The target was a DUF4325 domain-containing protein from Pasteurellaceae: MTILYVKDFSTTPGARYRHLGKASGEEFRDDVLVPEFEKNKNLIVNLDGVRGYGSSFLDEAFAGLVRLNKFSEDEIKTLVSNIQSTNQSWITELTGYVNDALSAEGSEGK

The starting binder was an antibody Fv, numbered sequentially along each chain: VH: QVQLQQPGAELVQPGTSVRLSCKASGYTFEDANLHWVKQRPGQGLEWIGEIFIILDFANYNEKFKTKATLTVDKSSSTAYMQLSSLTSEDSAVYYCTRTTRNIPASVYWGQGTLVTVSA VL: DIQMTQSPASLSASVGETVTITCRASGNIGKFLAWYQQKQGKSPQLLVYNADNLADGVPSRFSGSESGTQYSLKINSLQPEDFGSYYCQHSLLGMWTFGSGTKLELK

Co-folded model of the target and the binder:
Amino acid sequence: MTILYVKDFSTTPGARYRHLGKASGEEFRDDVLVPEFEKNKNLIVNLDGVRGYGSSFLDEAFAGLVRLNKFSEDEIKTLVSNIQSTNQSWITELTGYVNDALSAEGSEGK
Amino acid sequence: QVQLQQPGAELVQPGTSVRLSCKASGYTFEDANLHWVKQRPGQGLEWIGEIFIILDFANYNEKFKTKATLTVDKSSSTAYMQLSSLTSEDSAVYYCTRTTRNIPASVYWGQGTLVTVSA
Amino acid sequence: DIQMTQSPASLSASVGETVTITCRASGNIGKFLAWYQQKQGKSPQLLVYNADNLADGVPSRFSGSESGTQYSLKINSLQPEDFGSYYCQHSLLGMWTFGSGTKLELK
Repeated sequence: MTILYVKDFSTTPGARYRHLGKASGEEFRDDVLVPEFEKNKNLIVNLDGVRGYGSSFLDEAFAGLVRLNKFSEDEIKTLVSNIQSTNQSWITELTGYVNDALSAEGSEGK
Repeated sequence: QVQLQQPGAELVQPGTSVRLSCKASGYTFEDANLHWVKQRPGQGLEWIGEIFIILDFANYNEKFKTKATLTVDKSSSTAYMQLSSLTSEDSAVYYCTRTTRNIPASVYWGQGTLVTVSA
Repeated sequence: DIQMTQSPASLSASVGETVTITCRASGNIGKFLAWYQQKQGKSPQLLVYNADNLADGVPSRFSGSESGTQYSLKINSLQPEDFGSYYCQHSLLGMWTFGSGTKLELK
């Protein structure tokens, strides 16, 4: 069982892209989330212990994972189902972004 | 307010399947996930699984992966659980329940459906 | 897989007593623990979430606490309506696991 804590990346998660500032959603996704998810498709991500998340961070980190086109829809849904927080509003928000991204990509390549 | 409506009882035969319903009202159906919980008479609570309604994706307790199938009908705001290959071990009360936006625990519970499997 | 060991399995107490029910997790579950009360023939009702937050409408004589992997539900000054079954539940890993339950009987 592997738990990835966002607080170990940063206690103050930043903006969307690397060029916009430190601890961006892009940086977290590419440097932390993707490598760990490639190692273990049952990865657990814990969101607690940070000051908060901007919508652009959550969107780029998690919905941006969809937009990379590296992982299957089922793998991504499994990852989202394994996200933990004592703050459910963060999970609800990022899940919506992931669903929106899946819908855009899933205008359905058969 | 928030309600989770379940039928009170189902009498079923061994070896068949049954589909239990949980009709949600008083909130936007997609905004909360639904969980299913089993309780045999005089026994404790067992988690069966969760359905992420917006993703149409279910997580299962490994014990129930081949027994239960969780689905939703978004147009009727109804969640379903199908129990297959029924045996006497499946005789129980089955609850549907949900969290809230701010509380990651079961705040709202259906009244439960008593499933009785008898020859 | 994180197991919950709930104790005691049953408990008899008098009105006005203070009782404590415990759950021990086999691993670190942090704040992902809830307590429920279930009266016979009824659905469970949430008492405590996130280990120590009291749910709306729950009397202040109930409290939750944590120390390491041990979680406690304390009921101060028991009332007749407090008898029934109590369950802890962890929600770590997107999976729910209930404790085995404690039946509280008023003497």

The site spanned two target helices and neighboring loops. Heavy-chain CDR-H2 lay against the helices, near target Lys77, Ser81, Thr95 and Asn99, while CDR-H3 reached Gln88 and Ser89. The light chain covered the target's Gln84–Thr86 loop, Met1 and Ile44. All structures and effects on binding were computed from predicted interfaces, and none was measured. Each round was compared with the reference, the best design up to that point.

In round 1, with heavy-chain I54M+T100I and light-chain L93K, binding was expected to decrease. Light-chain Leu93 had packed on target Met1 and Ile44, whereas Lys93 lay against Asn42, perhaps because a charged tip suited that greasy patch poorly. Heavy-chain Met54 traded target Asn99 for Thr95, and the pose shifted, breaking heavy-chain Arg101's backbone hydrogen bond with target Ser89.

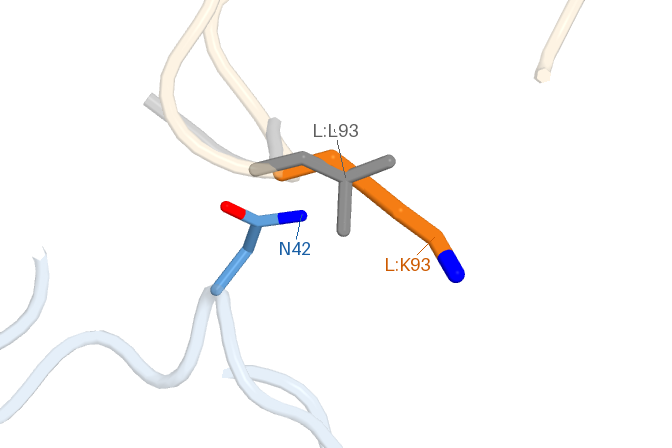
Light-chain L93K near target Asn42, with the old binder laid onto the new pose, the old side chain gray, the new one orange and target residues blue. Dashes in these pictures mark polar contacts in a single prediction; some don't hold up in repeat predictions, and the text doesn't count them.

In round 2, the predicted effect of heavy-chain F52L+V107A and light-chain L93P was essentially unchanged affinity. Heavy-chain Leu52 kept phenylalanine's contact with target Ser81, and position 107 stayed off the interface. Light-chain Pro93 met target Ile44, Asn82 and Gln84 as the pose shifted, while light-chain Leu92 took over Met1. The reference stood.

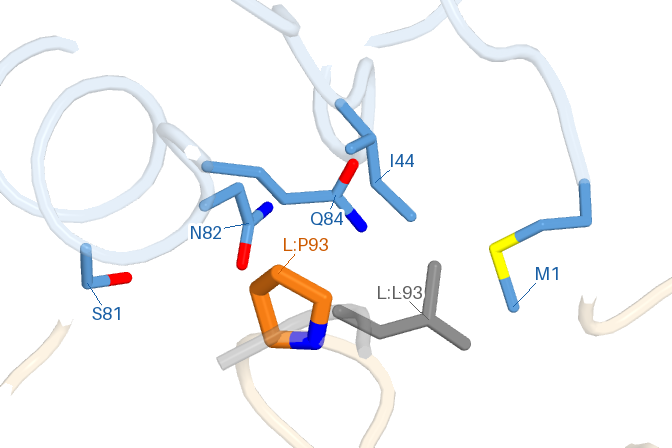
Light-chain L93P with target Met1, Ile44, Asn82 and Gln84.

In round 3, heavy-chain T99N+R101D+I103S strengthened predicted binding and became the reference. Heavy-chain Asn99 hydrogen-bonded to target Gln88, where threonine had made no steady contact, so the longer amide may have supplied useful reach. Heavy-chain Asp101 lost arginine's packing on target Ser89 but kept the backbone bond, and heavy-chain Ser103 remained peripheral.

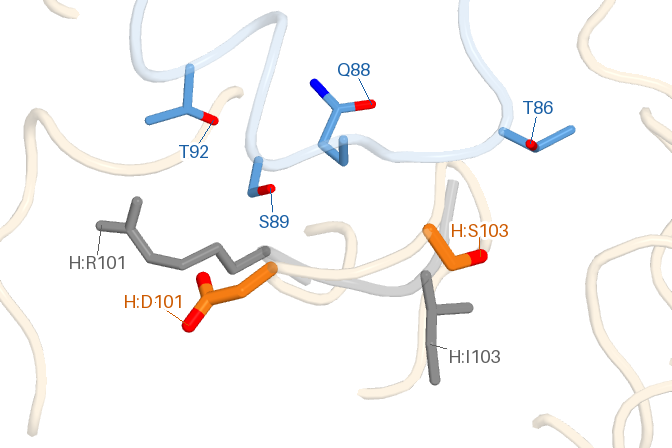
Heavy-chain R101D+I103S near target Thr86, Gln88 and Ser89.

In round 4, with heavy-chain S103N+P104G and light-chain F32W, binding was expected to fall sharply. No reliable pose emerged. Light-chain Phe32 had rested on target Gln84, Ser85 and Thr86, which the two heavy-chain residues only skirted. Tryptophan may have crowded that loop, or glycine may have loosened CDR-H3.

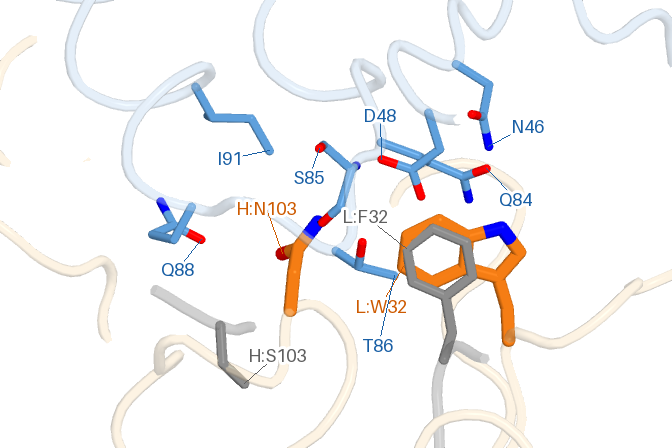
Light-chain F32W and heavy-chain S103N near target Gln84, Ser85, Thr86 and Gln88.

In round 5, the modelled effect of light-chain F32Y was higher affinity, and it was carried forward. The ring still packed on target Gln84–Thr86, and the tyrosine now hydrogen-bonded to target Asn46, Asp48 and the backbone of Ser85 and Thr86. This lone substitution suggested that the polar surroundings rewarded a hydroxyl on an already well-placed ring.

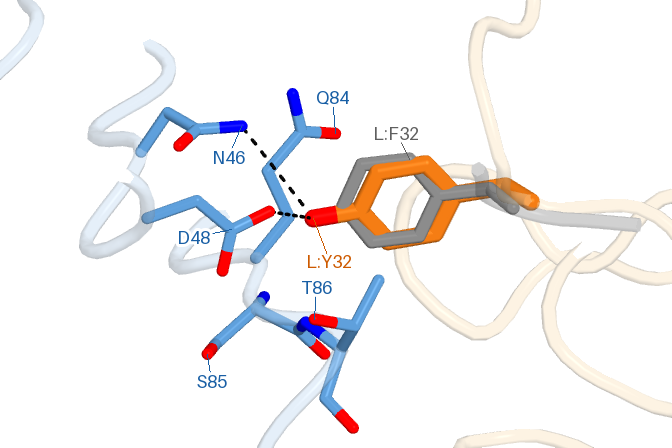
Light-chain F32Y with target Asn46, Asp48 and Gln84–Thr86.

In round 6, heavy-chain I54L+A58V+P104K weakened predicted binding. Heavy-chain Leu54 preserved the packing on target Thr95 and Asn99, and Val58 made no steady contact. Heavy-chain Lys104 kept proline's contact with target Gln88 but lost Thr86. Hydrogen bonds from light-chain Tyr32 and heavy-chain Asp101 to the target backbone also disappeared, although light-chain Asn50 gained one.

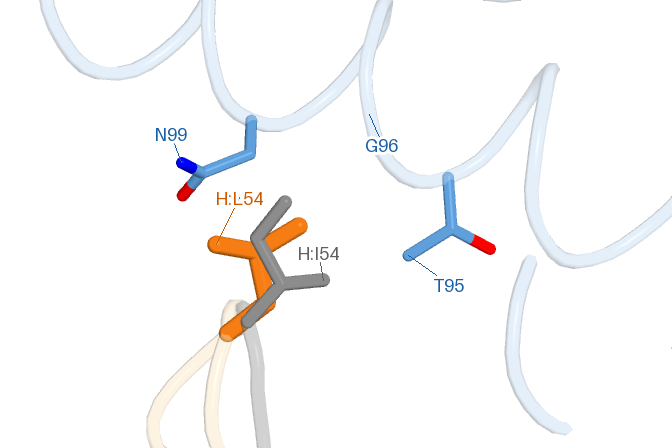
Heavy-chain I54L with target Thr95, Gly96 and Asn99.

In round 7, with heavy-chain I54T+F57Y and light-chain Y32F, binding was expected to drop steeply, and the complex could not be placed with confidence. The reversion removed the light-chain hydroxyl. The other substitutions added polarity where heavy-chain Ile54 had packed on target Thr95 and Asn99, and heavy-chain Phe57 on target Lys77, Thr78 and Ser81.

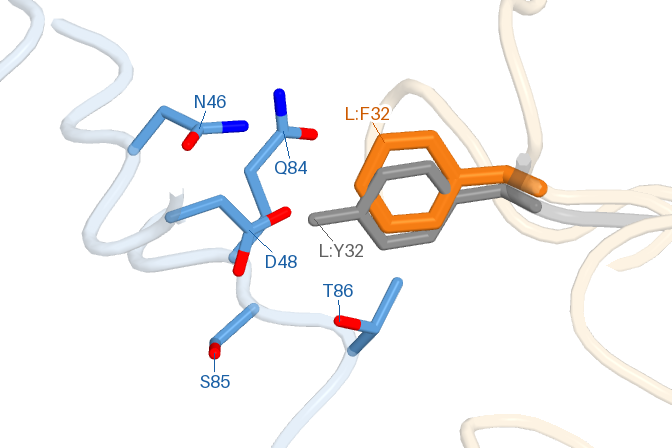
Light-chain Y32F, laid onto the earlier pose, with target Asn46, Asp48 and Gln84–Thr86.

In round 8, the computed effect of heavy-chain D31N+P104N and light-chain L92V was about the same affinity, so the reference stayed. Heavy-chain Asn31 only grazed target Thr92, losing a backbone hydrogen bond, and heavy-chain Asn104 kept target Gln88 but not Thr86. Light-chain Tyr32 lost its bond to target Thr86. The contacts did not explain why these losses were tolerated.

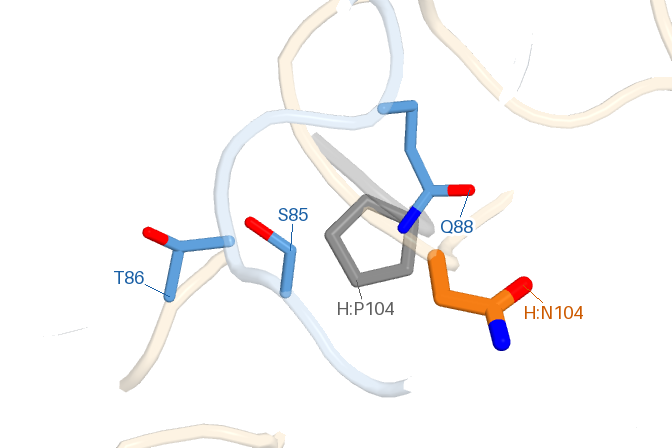
Heavy-chain P104N with target Ser85, Thr86 and Gln88.

In round 9, heavy-chain P104N and light-chain L92I+L93N weakened predicted binding. Heavy-chain Asn104 now hydrogen-bonded to target Gln88, while light-chain Tyr32 again lost its Thr86 bond. Light-chain Ile92 stayed marginal. Light-chain Asn93 still touched target Ile44, but an amide was plausibly a poorer partner than leucine for that hydrocarbon side chain.

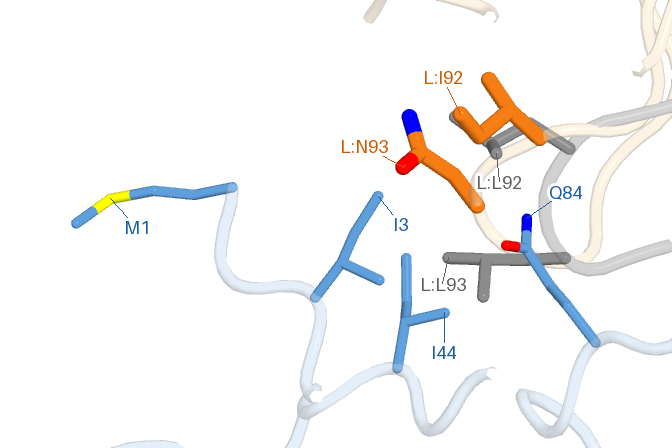
Light-chain L92I+L93N near target Met1, Ile44 and Gln84, with the old binder laid onto the new pose.

In round 10, with heavy-chain F57T+D101Y and light-chain L92T, binding was expected to decrease greatly. The pose was unresolved. Threonine removed the heavy-chain ring that had covered the target's Lys77 helix, and tyrosine added bulk where heavy-chain Asp101 had paired with the backbone of target Gln88 and Ser89. Either could have been costly.

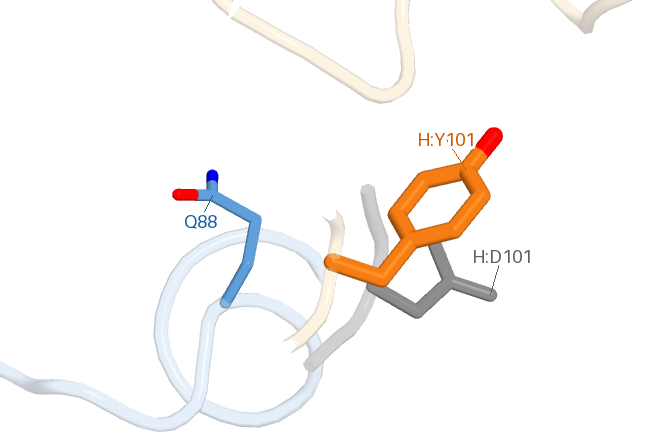
Heavy-chain D101Y near target Gln88.

In round 11, the predicted effect of heavy-chain F57Y+N99L+D101Y was much lower affinity, again without a dependable pose. Heavy-chain Leu99 could offer no side-chain hydrogen bond to target Gln88, though asparagine's contact was only slight in this reference. F57Y and D101Y had each appeared in an earlier steep loss, but neither was isolated.

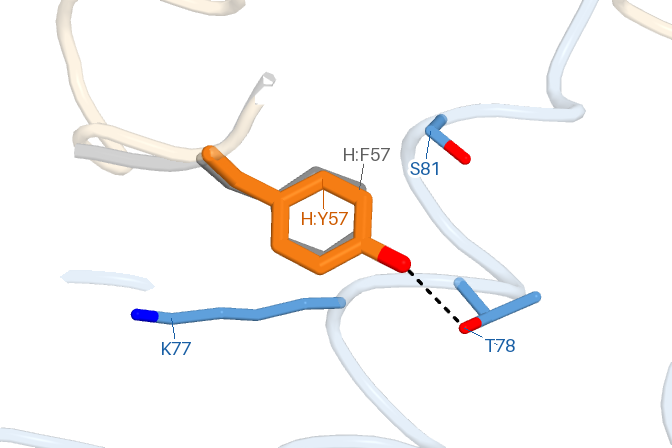
Heavy-chain F57Y with target Lys77, Thr78 and Ser81.

In round 12, heavy-chain I54T+F57N+T100S greatly weakened predicted binding and gave no trustworthy pose. Heavy-chain Thr100 had only brushed target Gln88. The likelier cause was putting small polar residues in place of heavy-chain Ile54 and Phe57, whose nonpolar surfaces had covered both target helices.

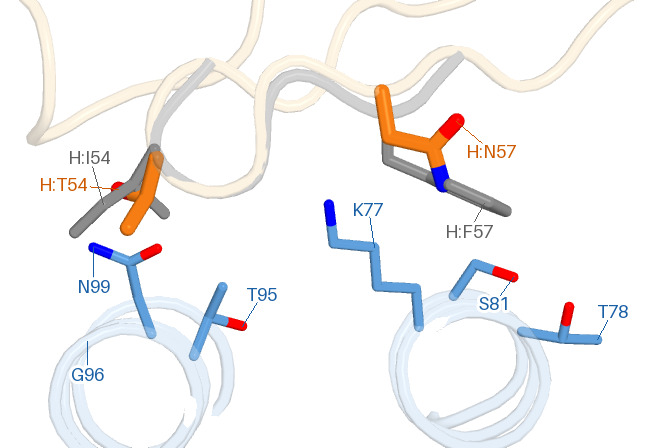
Heavy-chain I54T+F57N, laid onto the earlier pose, near target Lys77, Ser81, Thr95 and Asn99.

In round 13, with heavy-chain P104K alone, binding was expected to decrease. Proline had packed on target Thr86 and Gln88, while lysine made only glancing contacts with Ile83, Ser85, Gln88 and Ile91. Light-chain Tyr32 lost its bond to the target's Thr86 backbone as light-chain Asn50 gained one. In this setting, a flexible charged chain apparently found no partner to repay the lost packing.

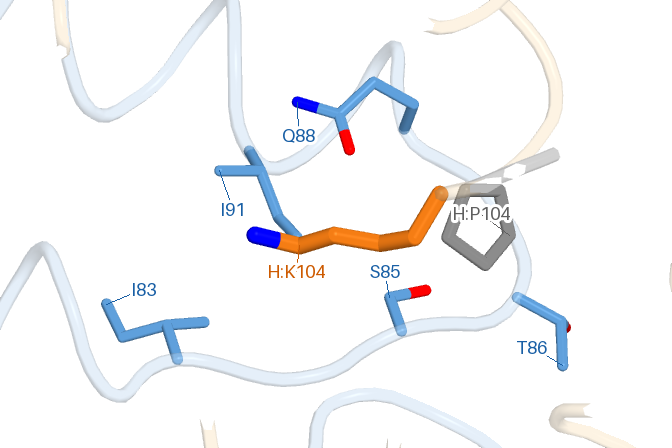
Heavy-chain P104K with target Ile83, Ser85, Thr86, Gln88 and Ile91.

In round 14, the modelled effect of heavy-chain N99H+P104H and light-chain K31F was lower affinity. All three gained contacts: heavy-chain His99 with target Gln88, heavy-chain His104 with target Gln84 and the Ser85 backbone, and light-chain Phe31 with target Thr86. However, heavy-chain Asp101 lost its bond with target Ser89, and light-chain Tyr32 lost part of its hold on the loop. The new rings may have displaced better interactions.

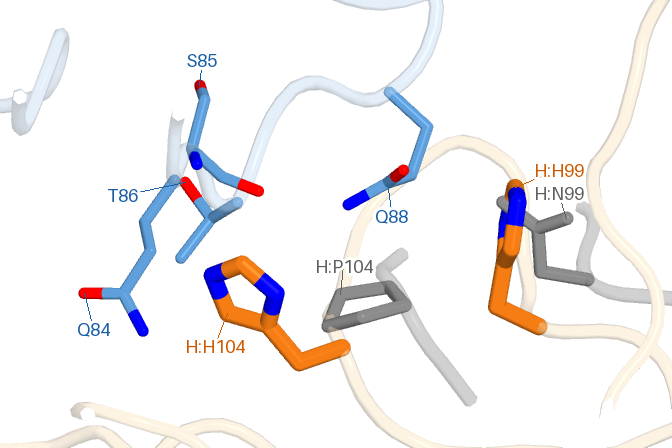
Heavy-chain N99H+P104H with target Gln84–Thr86 and Gln88.

In round 15, heavy-chain L34I+F52L and light-chain G94H strengthened predicted binding and became the reference. Light-chain Gly94 had made no steady contact, but histidine packed on target Ser81 and Asn82 and hydrogen-bonded to the backbone of Ser81 and Ile83. Heavy-chain Ile34 stayed off the target, and Leu52 kept its contact with target Ser81. The polar ring at the helix end was thus the likeliest contributor, though it was not tested alone.

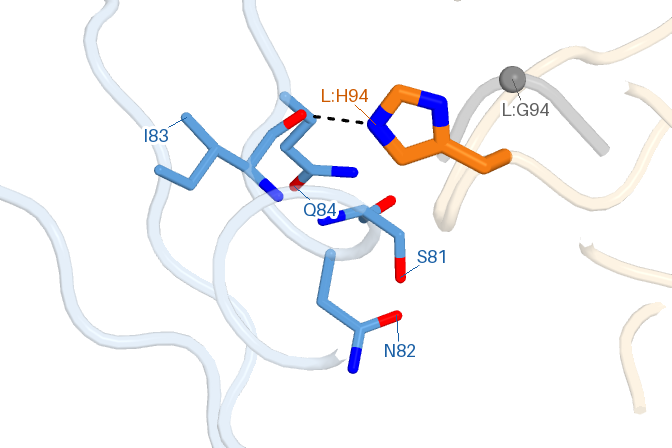
Light-chain G94H with target Ser81, Asn82, Ile83 and Gln84.

In round 16, with heavy-chain L52Q+L55D+N99T, binding was expected to fall sharply, and no convincing pose remained. Heavy-chain Leu55 had nestled among target Lys77, Val80, Thr95 and Asn99, where burying a carboxylate would probably be costly. Glutamine also added polarity against target Ser81, and threonine removed the heavy-chain amide that had bonded to target Gln88.

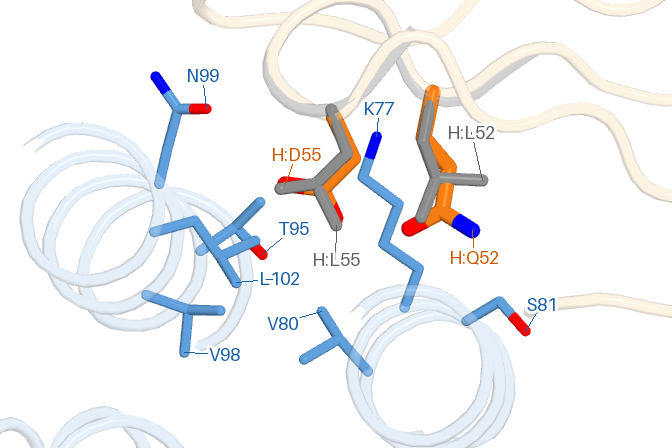
Heavy-chain L52Q+L55D, laid onto the earlier pose, near target Lys77, Val80, Ser81, Thr95 and Asn99.

In round 17, the computed effect of heavy-chain A32Y+P104K and light-chain G30Y was much higher affinity, and all three were carried forward. Both tyrosines replaced small residues that had lacked steady contacts. Heavy-chain Tyr32 packed on target Gln88, and light-chain Tyr30 packed on target Ile3 and bonded to the Met1 backbone. Heavy-chain Phe57 moved from target Thr78 and Ser81 toward Asp74, and light-chain Tyr32 lost its bond to target Asp48.

Where proline had by now only skimmed the loop, heavy-chain Lys104 packed on target Gln84 and hydrogen-bonded to the backbone of Ser81 and Ile83. Carbonyls at a helix end suit a positive charge. Given round 13, any benefit from this lysine probably depended on the surrounding substitutions.

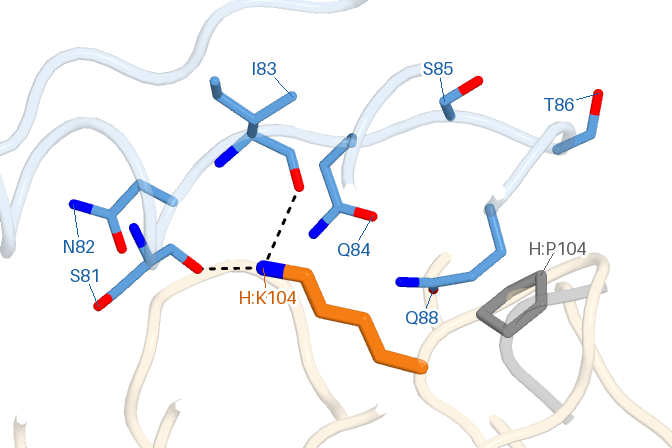
Heavy-chain P104K with target Ser81, Ile83, Gln84 and Gln88.

In round 18, heavy-chain D101N and light-chain Y30R+L93T weakened predicted binding. Light-chain Arg30 kept tyrosine's contacts, but the shorter Thr93 lost target Met1 while retaining Ile44. Heavy-chain Asn101 exchanged backbone pairing with target Gln88 for packing and a bond to the Thr86 backbone, and heavy-chain Leu55 lost its backbone bond to target Lys77. The cost may have been spread across these changes.

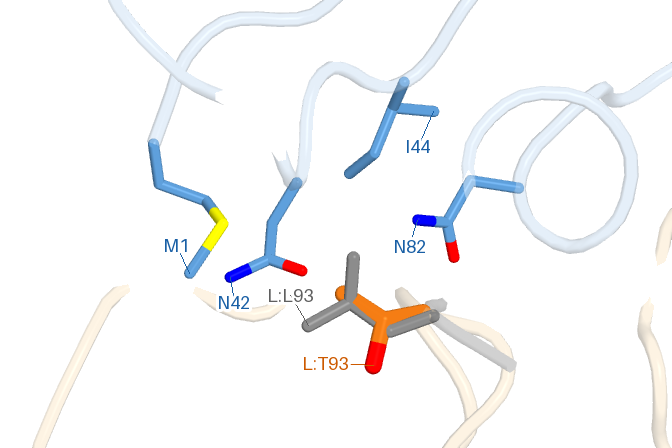
Light-chain L93T with target Met1, Asn42, Ile44 and Asn82.

The best design overall came from round 17, with a confidently modelled interface and far stronger predicted binding than the start. It carried heavy-chain A32Y+L34I+F52L+T99N+R101D+I103S+P104K and light-chain G30Y+F32Y+G94H.

Its sequence was: VH: QVQLQQPGAELVQPGTSVRLSCKASGYTFEDYNIHWVKQRPGQGLEWIGEILIILDFANYNEKFKTKATLTVDKSSSTAYMQLSSLTSEDSAVYYCTRNTDNSKASVYWGQGTLVTVSA VL: DIQMTQSPASLSASVGETVTITCRASGNIYKYLAWYQQKQGKSPQLLVYNADNLADGVPSRFSGSESGTQYSLKINSLQPEDFGSYYCQHSLLHMWTFGSGTKLELK

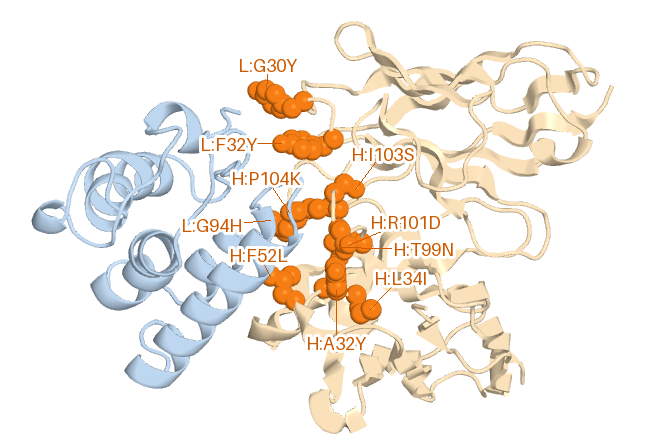
The final complex, with the target pale blue, the binder pale orange and side chains that differ from the start as orange spheres.

The predictions favored nonpolar side chains against the target helices: leucine or phenylalanine at heavy-chain 52, with Ile54, Leu55 and Phe57. Along the target's Ser81–Gln88 stretch, they favored residues that could both pack and hydrogen-bond. Light-chain Tyr32 had the clearest support, while light-chain His94 and heavy-chain Tyr32, Asn99 and Asp101 arrived in combinations. Heavy-chain Lys104 appeared in an improved design only when it reached the helix-end backbone. The target's Met1, Ile3 and Ile44 patch suited light-chain Tyr30 and Leu93.

The changes to avoid, judged mostly from combined substitutions, were polar replacements in the CDR-H2 cluster, polar or charged residues at light-chain 93, tyrosine at heavy-chain 101, and added bulk that displaced existing bonds to the target loop.